Side-chain substitutions in a minibinder for a DUF3088 protein

The target is a DUF3088 domain-containing protein from Verrucomicrobiota, possibly a single domain of it.

Target sequence: MNRDHLYIIKSGFQHEGHGPYYCPGCAEMVGLLEFYPELKEHVEIHWVDFARPRPELVELLGAENQSCPVLVLAAAPANLPSGLIIHSAHGRSFIEGTREIGLYLAHVRGTGRPFPP

Starting binder sequence: QSSSAAALFSSSMTESEVIALLRAVLRNGEASGFTLEEAQELRRRNKSSDVARYLAEQLIRQVLLHQYQERQRRRRRRQ

Folding the sequences together gives this model.
């Protein structure tokens, strides 16, 4: 793995017979990549279906770690912002949550930071 | 045990009970009764439910905004 892998849920899904929906946190990550397209040199986008199981995530992180958006890190991070939690599973480091991913990318890639401070 | 709003969330609650309580907290503007850490733990604890996780994410956003607004209020009173 030479880039971080960002897992995003495909829009247009159904839930309990209703839809279509989109994942708001995933939509925000798409927006971030639109604002900072240079991130794609360092972040590879992976689209997954809403329905569980999400087999790519189950294989990489285990069945208990299928939430999106999630950033699977290419290498163990160094010099992280205070209070940013890096999770570990199956020998891989990952960041869960829209704001947390945004804070990480701002730190390592110099993008704008999620509001509010 | 704290009387914080987070204490209302028992580890024995079903997914449906967690969802209902999160919706009530958000509707009633009760996010100020949570620390950021408590809201993040609710998101982590309920990550097997996309609906509960989404609602916990909304709670985190309200906690962050509340904390920011409190900081701004304290700044202005000092001036």

Every structure and effect described here is predicted, and none rests on a binding measurement.

Under the S48G/L64A variant, interaction with the target is predicted to be favoured over that of the starting design. Binder residue 48, in the loop before helix 4, only grazes target Arg52 as either serine or glycine. On helix 4, Ala64 keeps the contact that leucine makes with target Arg99, so a methyl group appears sufficient there. Elsewhere, binder Arg44 reaches target His87, Lys47 meets target Glu64, and Glu57 gains a hydrogen bond to the backbone of target Thr98. A more flexible loop and a smaller side chain may let the helix settle, though their effects cannot be separated. This variant becomes the parent, the design on which further substitutions are made and judged.

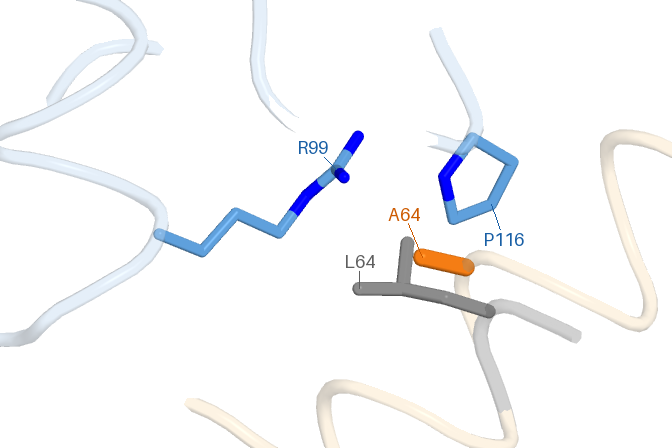
L64A beside target Arg99 and Pro116, with the old side chain gray, the new one orange and target residues blue. In every panel, a dashed line is a polar contact in that particular model; the text goes by what most predictions agree on, which may be fewer bonds.

Given Y54V/Y68V, the variant is expected to fall short of the parent in binding. Both positions lie on helix 4. Binder Tyr54 rests against target Pro24, whereas valine finds no steady partner. Binder Tyr68 covers target Phe115, Pro116 and Pro117, of which valine reaches only Pro117. Hydrogen bonds from binder Arg53 and Arg71 also disappear, although Arg44 gains one. Aromatic rings stack well against prolines, and valine is probably too short to replace them at one or both sites. The parent is retained.

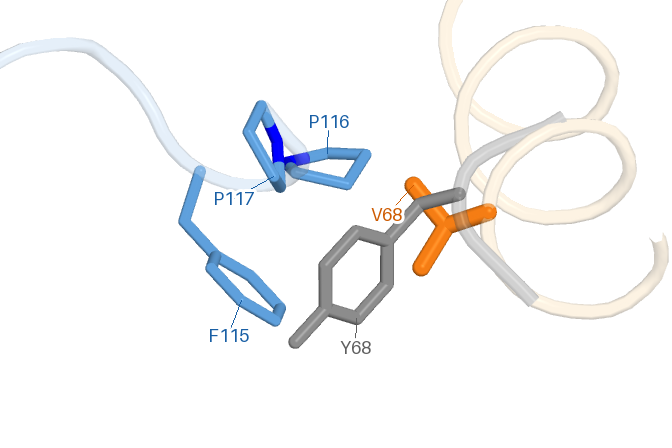
Y68V with target Phe115, Pro116 and Pro117.

Set against the parent, the R44H/Y54M variant is predicted to bind more tightly. On helix 3, binder Arg44 lies against target His87, hydrogen-bonds to Asn65 and forms a salt bridge with Glu96. Histidine keeps the His87 contact and hydrogen-bonds to Glu96, while the salt bridge passes to binder Lys47, which lets go of target Glu64. Binder Met54 contacts target Cys23 in place of Pro24, and its long, flexible, nonpolar chain plausibly suits that sulfur-containing neighbour. Either substitution could account for the gain, and both are carried forward.

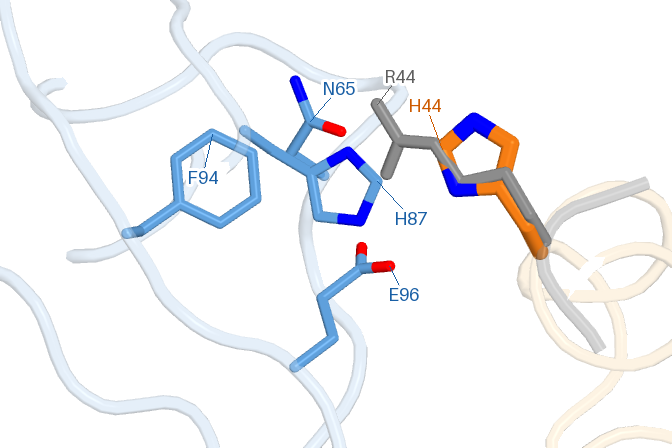
R44H with target Asn65, His87, Phe94 and Glu96.

With G48Q, predicted binding is essentially unaffected. Glutamine reaches from the binder loop to hydrogen-bond with the backbone of target Glu64, but neighbouring Lys47 loses its salt bridge to target Glu96. The changes may offset each other, and the parent keeps glycine.

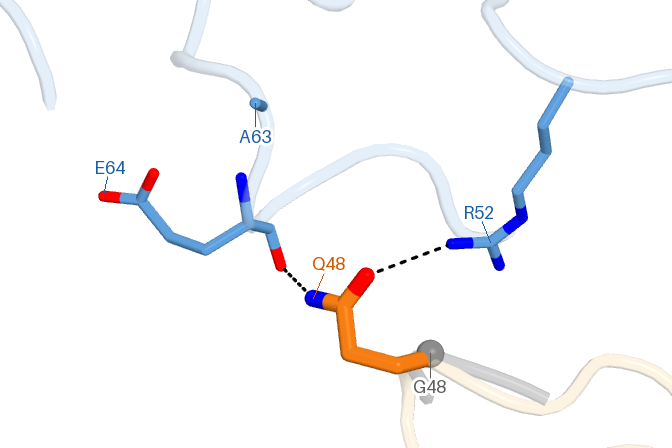
G48Q with target Arg52, Ala63 and Glu64.

The R53K/M54F variant is expected to match the parent in binding. On helix 4, lysine reproduces arginine's contact with target Ser67 and its hydrogen bond to the backbone of target Cys68. Phenylalanine trades methionine's contact with target Cys23 for Pro24, the partner of the original tyrosine. Binder position 54 thus seems to accept more than one large hydrophobic side chain. Neither substitution is kept.

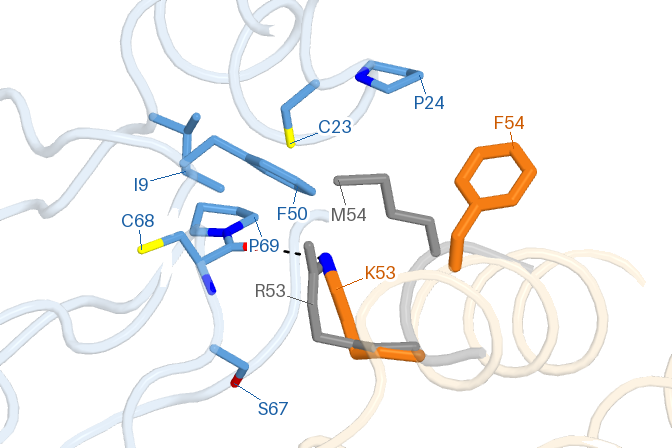
R53K/M54F with target Ile9, Cys23, Pro24, Phe50, Ser67, Cys68 and Pro69.

Compared with the parent, D50R/E57A is predicted to bind far more weakly, and no reliable bound arrangement emerges. In the parent's helix 4, Asp50 sits against target Phe50 and forms salt bridges with target Arg52 and Arg54. Binder Glu57 hydrogen-bonds to target Thr98, including its backbone, despite the like charge of nearby Glu100. Arginine would bring positive charge to an already positive site, and alanine cannot supply those side-chain hydrogen bonds. Either could be damaging, and both are discarded.

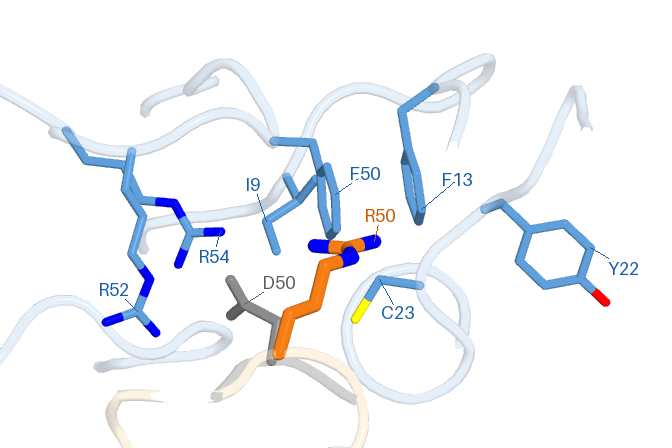
D50R, with the variant laid onto the parent's pose, among target Ile9, Phe13, Tyr22, Cys23, Phe50, Arg52 and Arg54.

Under A64D, interaction with the target is predicted to be disfavoured. The aspartate on helix 4 preserves alanine's contact with target Arg99 and adds a salt bridge to it, so the contacts alone do not explain the loss. One possibility is that stripping water from a carboxylate beside target Pro116 costs more than the ion pair returns. Aspartate is also a poorer helix former than alanine, which stays in the parent.

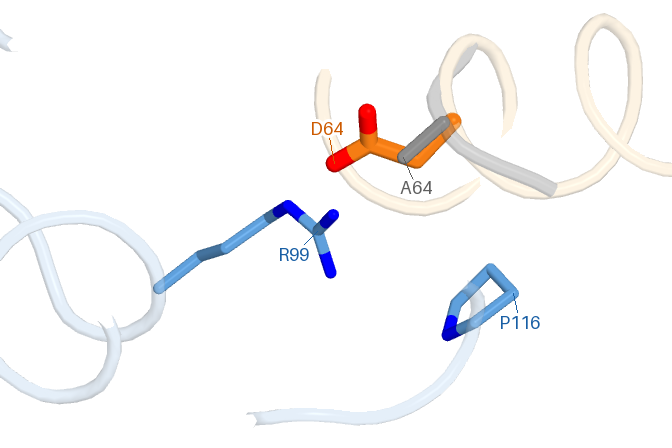
A64D with target Arg99 and Pro116.

Given R53V, the variant is expected to surpass the parent in binding. Valine holds the contact between helix 4 and target Ser67 but gives up the hydrogen bond to the backbone of target Cys68. That bond is evidently dispensable. A compact nonpolar group may fit here at less cost than arginine or lysine, both long chains whose charge must be accommodated and whose motion is restricted on binding. This variant becomes the parent.

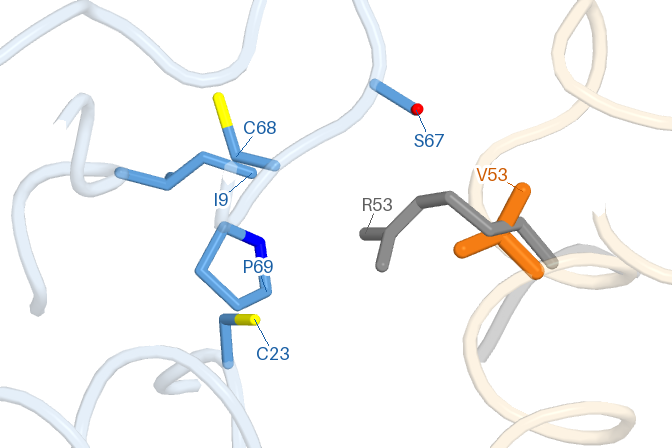
R53V with target Ile9, Cys23, Ser67, Cys68 and Pro69.

The Q62D variant and the parent are predicted to bind about equally. Neither glutamine nor aspartate at this helix 4 position has a steady target partner. Adjacent binder Arg61 loses its salt bridge to target Glu28 without evident penalty, which suggests that this pair contributes little. Glutamine is retained.

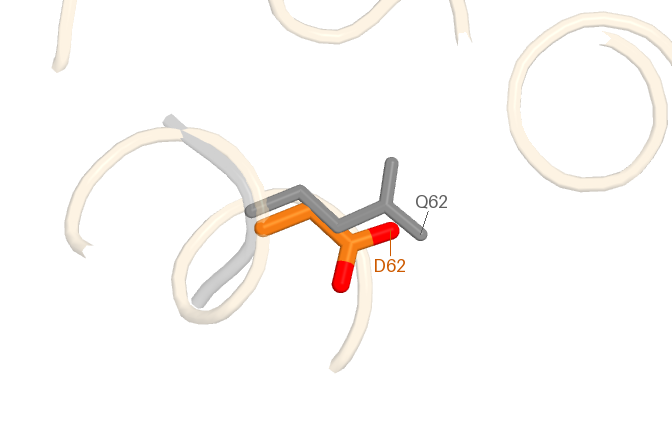
Q62D, with no target residue close enough to be drawn.

With D50Y/I60H, predicted binding is strongly disfavoured, and the binder cannot be placed on the target with confidence. Tyrosine replaces the carboxylate that pairs with target Arg52 and Arg54 with a bulky neutral ring. Binder Ile60, farther along helix 4, only brushes target Arg99 and Glu100. Loss of Asp50 is the likelier cause, since it is shared with D50R/E57A, although neither variant isolates it. The parent stands.

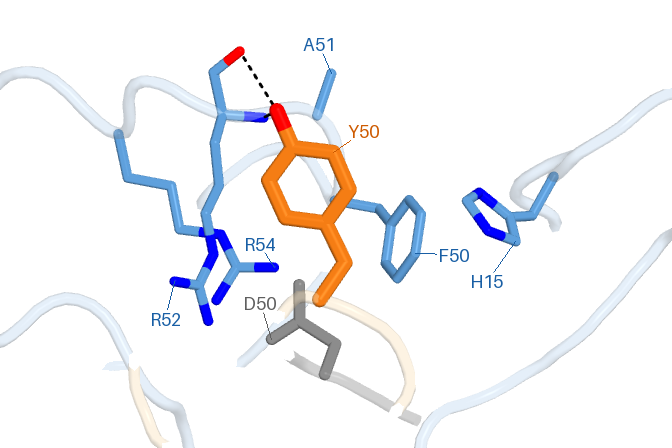
D50Y with target His15, Phe50, Ala51, Arg52 and Arg54.

The V51P/Q69E variant is expected to equal the parent in binding. Proline takes over valine's contact with target His15, while binder residue 69, late in helix 4, has no steady target contact in either form. The salt bridge from binder Lys47 to target Glu96 lapses with little apparent effect. The pair is not adopted.

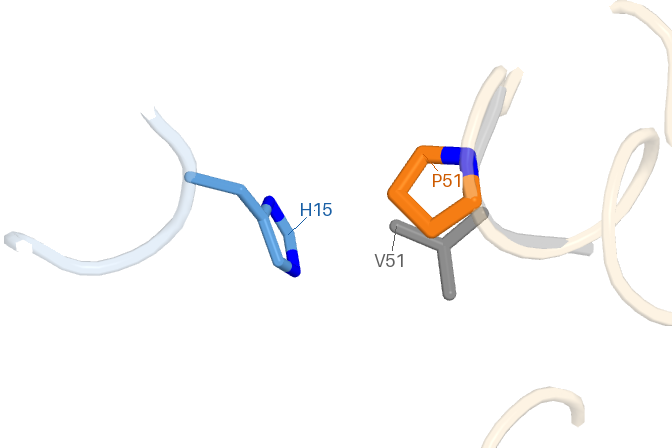
V51P in the V51P/Q69E variant, with target His15.

V51P alone is likewise predicted to bind about as well as the parent. The contact with target His15 again persists, and the Lys47 salt bridge is again lost. Proline disrupts the middle of a helix but is often tolerated in the first turn, which probably explains its acceptance at the start of helix 4. The parent keeps valine.

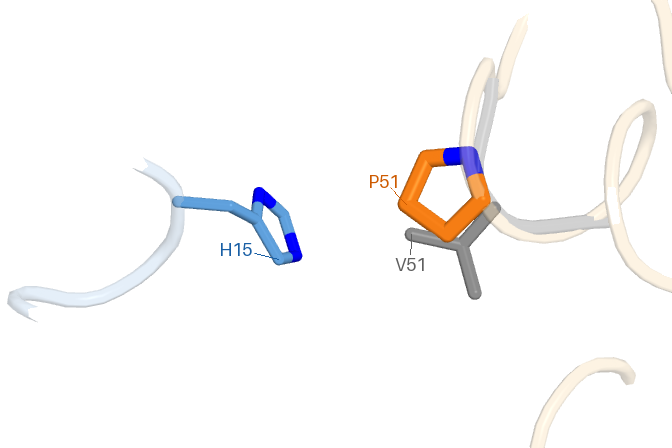
V51P as a single substitution, with target His15.

Under Q1N/Q67E, interaction with the target is predicted to remain much the same. Binder residue 1 lies at the amino terminus and residue 67 on helix 4, and neither engages the target steadily before or after substitution. The parent is unchanged.

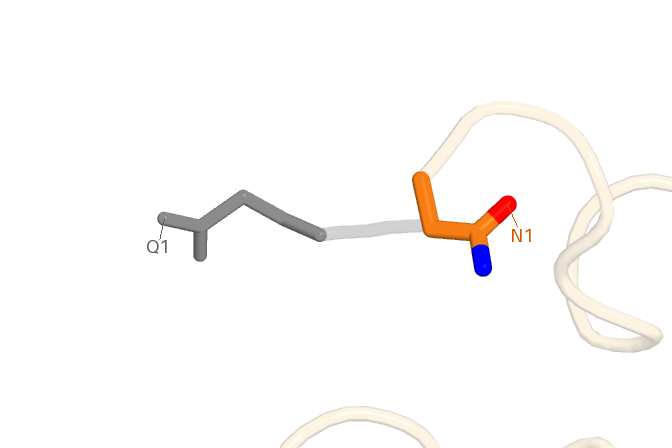
Q1N, with the old binder laid onto the new pose and no target residue close enough to be drawn.

Given K47S, the variant is expected to be on a par with the parent in binding. Serine in the binder loop gives up lysine's hydrogen bond to target Asn65 and salt bridge to Glu96, but bonds to the backbone of target Glu64. The hydrogen bond from the binder's own backbone to target Arg52 survives, so the placement of the loop may matter more than its charge. Lysine is retained.

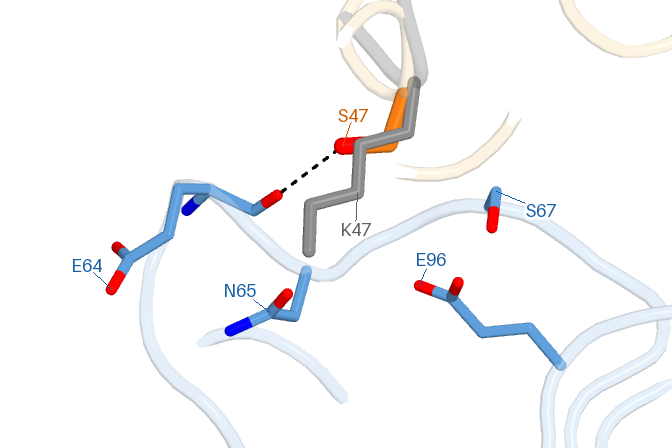
K47S with target Glu64, Asn65, Ser67 and Glu96.

Between S11P/Q62D and the parent, little difference in binding is predicted. Binder residue 11 sits in a loop and, like residue 62, lacks a steady target contact with either side chain. Binder Gln40 loses touch with target Ile85 at no apparent cost. The substitutions are set aside.

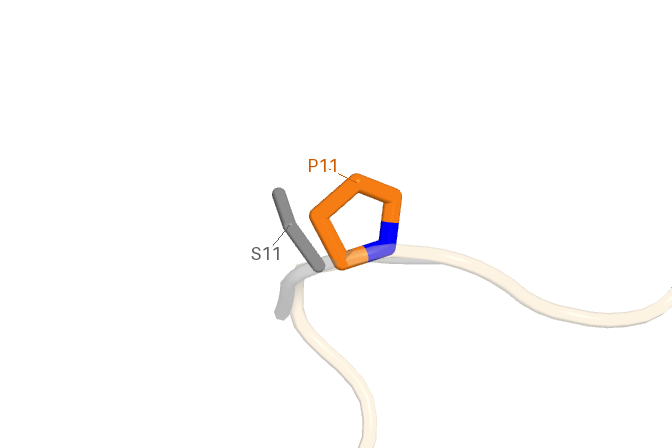
S11P, with no target residue close enough to be drawn.

With V18T/Q72E, predicted binding is essentially unaffected. These binder positions, on helices 2 and 4, make no lasting target contact before or after the change. Binder Lys47 shifts from target Glu96 to Glu64, again suggesting that its salt bridge is optional. The parent is retained.

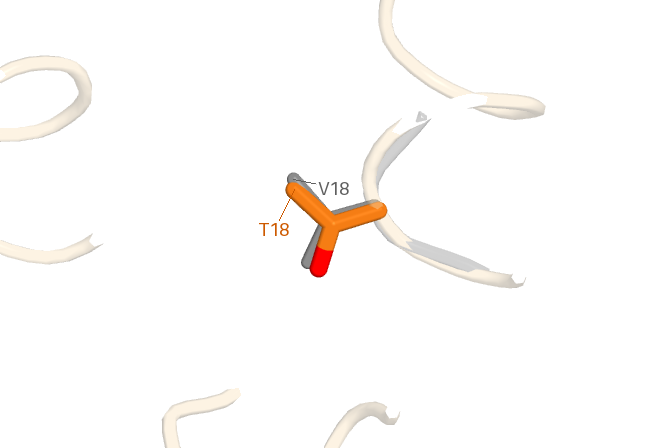
V18T, with no target residue close enough to be drawn.

The best design overall carries R44H/S48G/R53V/Y54M/L64A. It is predicted to bind far better than the starting design, with a confidently modelled interface.

Final binder sequence: QSSSAAALFSSSMTESEVIALLRAVLRNGEASGFTLEEAQELRHRNKGSDVAVMLAEQLIRQVALHQYQERQRRRRRRQ

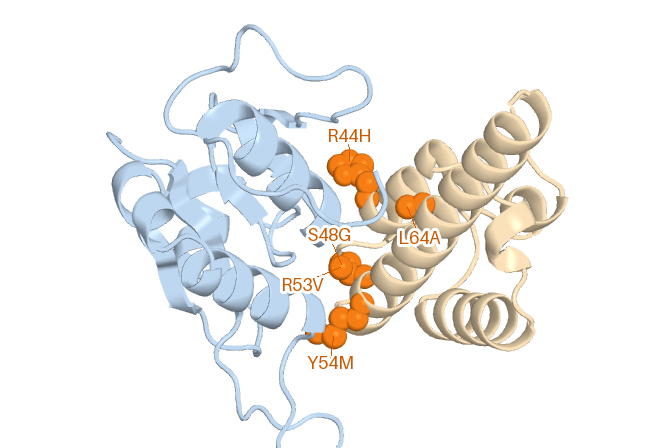
The final complex, with the target pale blue, the binder pale orange and side chains that differ from the start shown as orange spheres.

The predictions favour a binder that presents helix 4 to this target, with support from helix 3 and the connecting loop. The strongest apparent need is an acidic side chain at binder position 50, facing target Arg52 and Arg54. Glu57 supplies hydrogen bonds to target Thr98, and an aromatic ring at binder position 68 covers target Phe115, Pro116 and Pro117, though the evidence for all three comes from paired substitutions. Between them, the favoured side chains are nonpolar: compact at 53 against target Ser67, long or aromatic at 54 against target Cys23 or Pro24, and small at 64 against target Arg99 and Pro116. On helix 3, polar Gln40, Arg43 and His44 meet target Glu100, Glu96 and His87.

The predictions argue against reversing or removing the charge at binder position 50, shortening both 54 and 68 to valine, or placing aspartate at 64, even though it forms a salt bridge. Binder positions 47, 48 and 51 tolerate the alternatives tried, and substitutions away from the interface offer no predicted gain.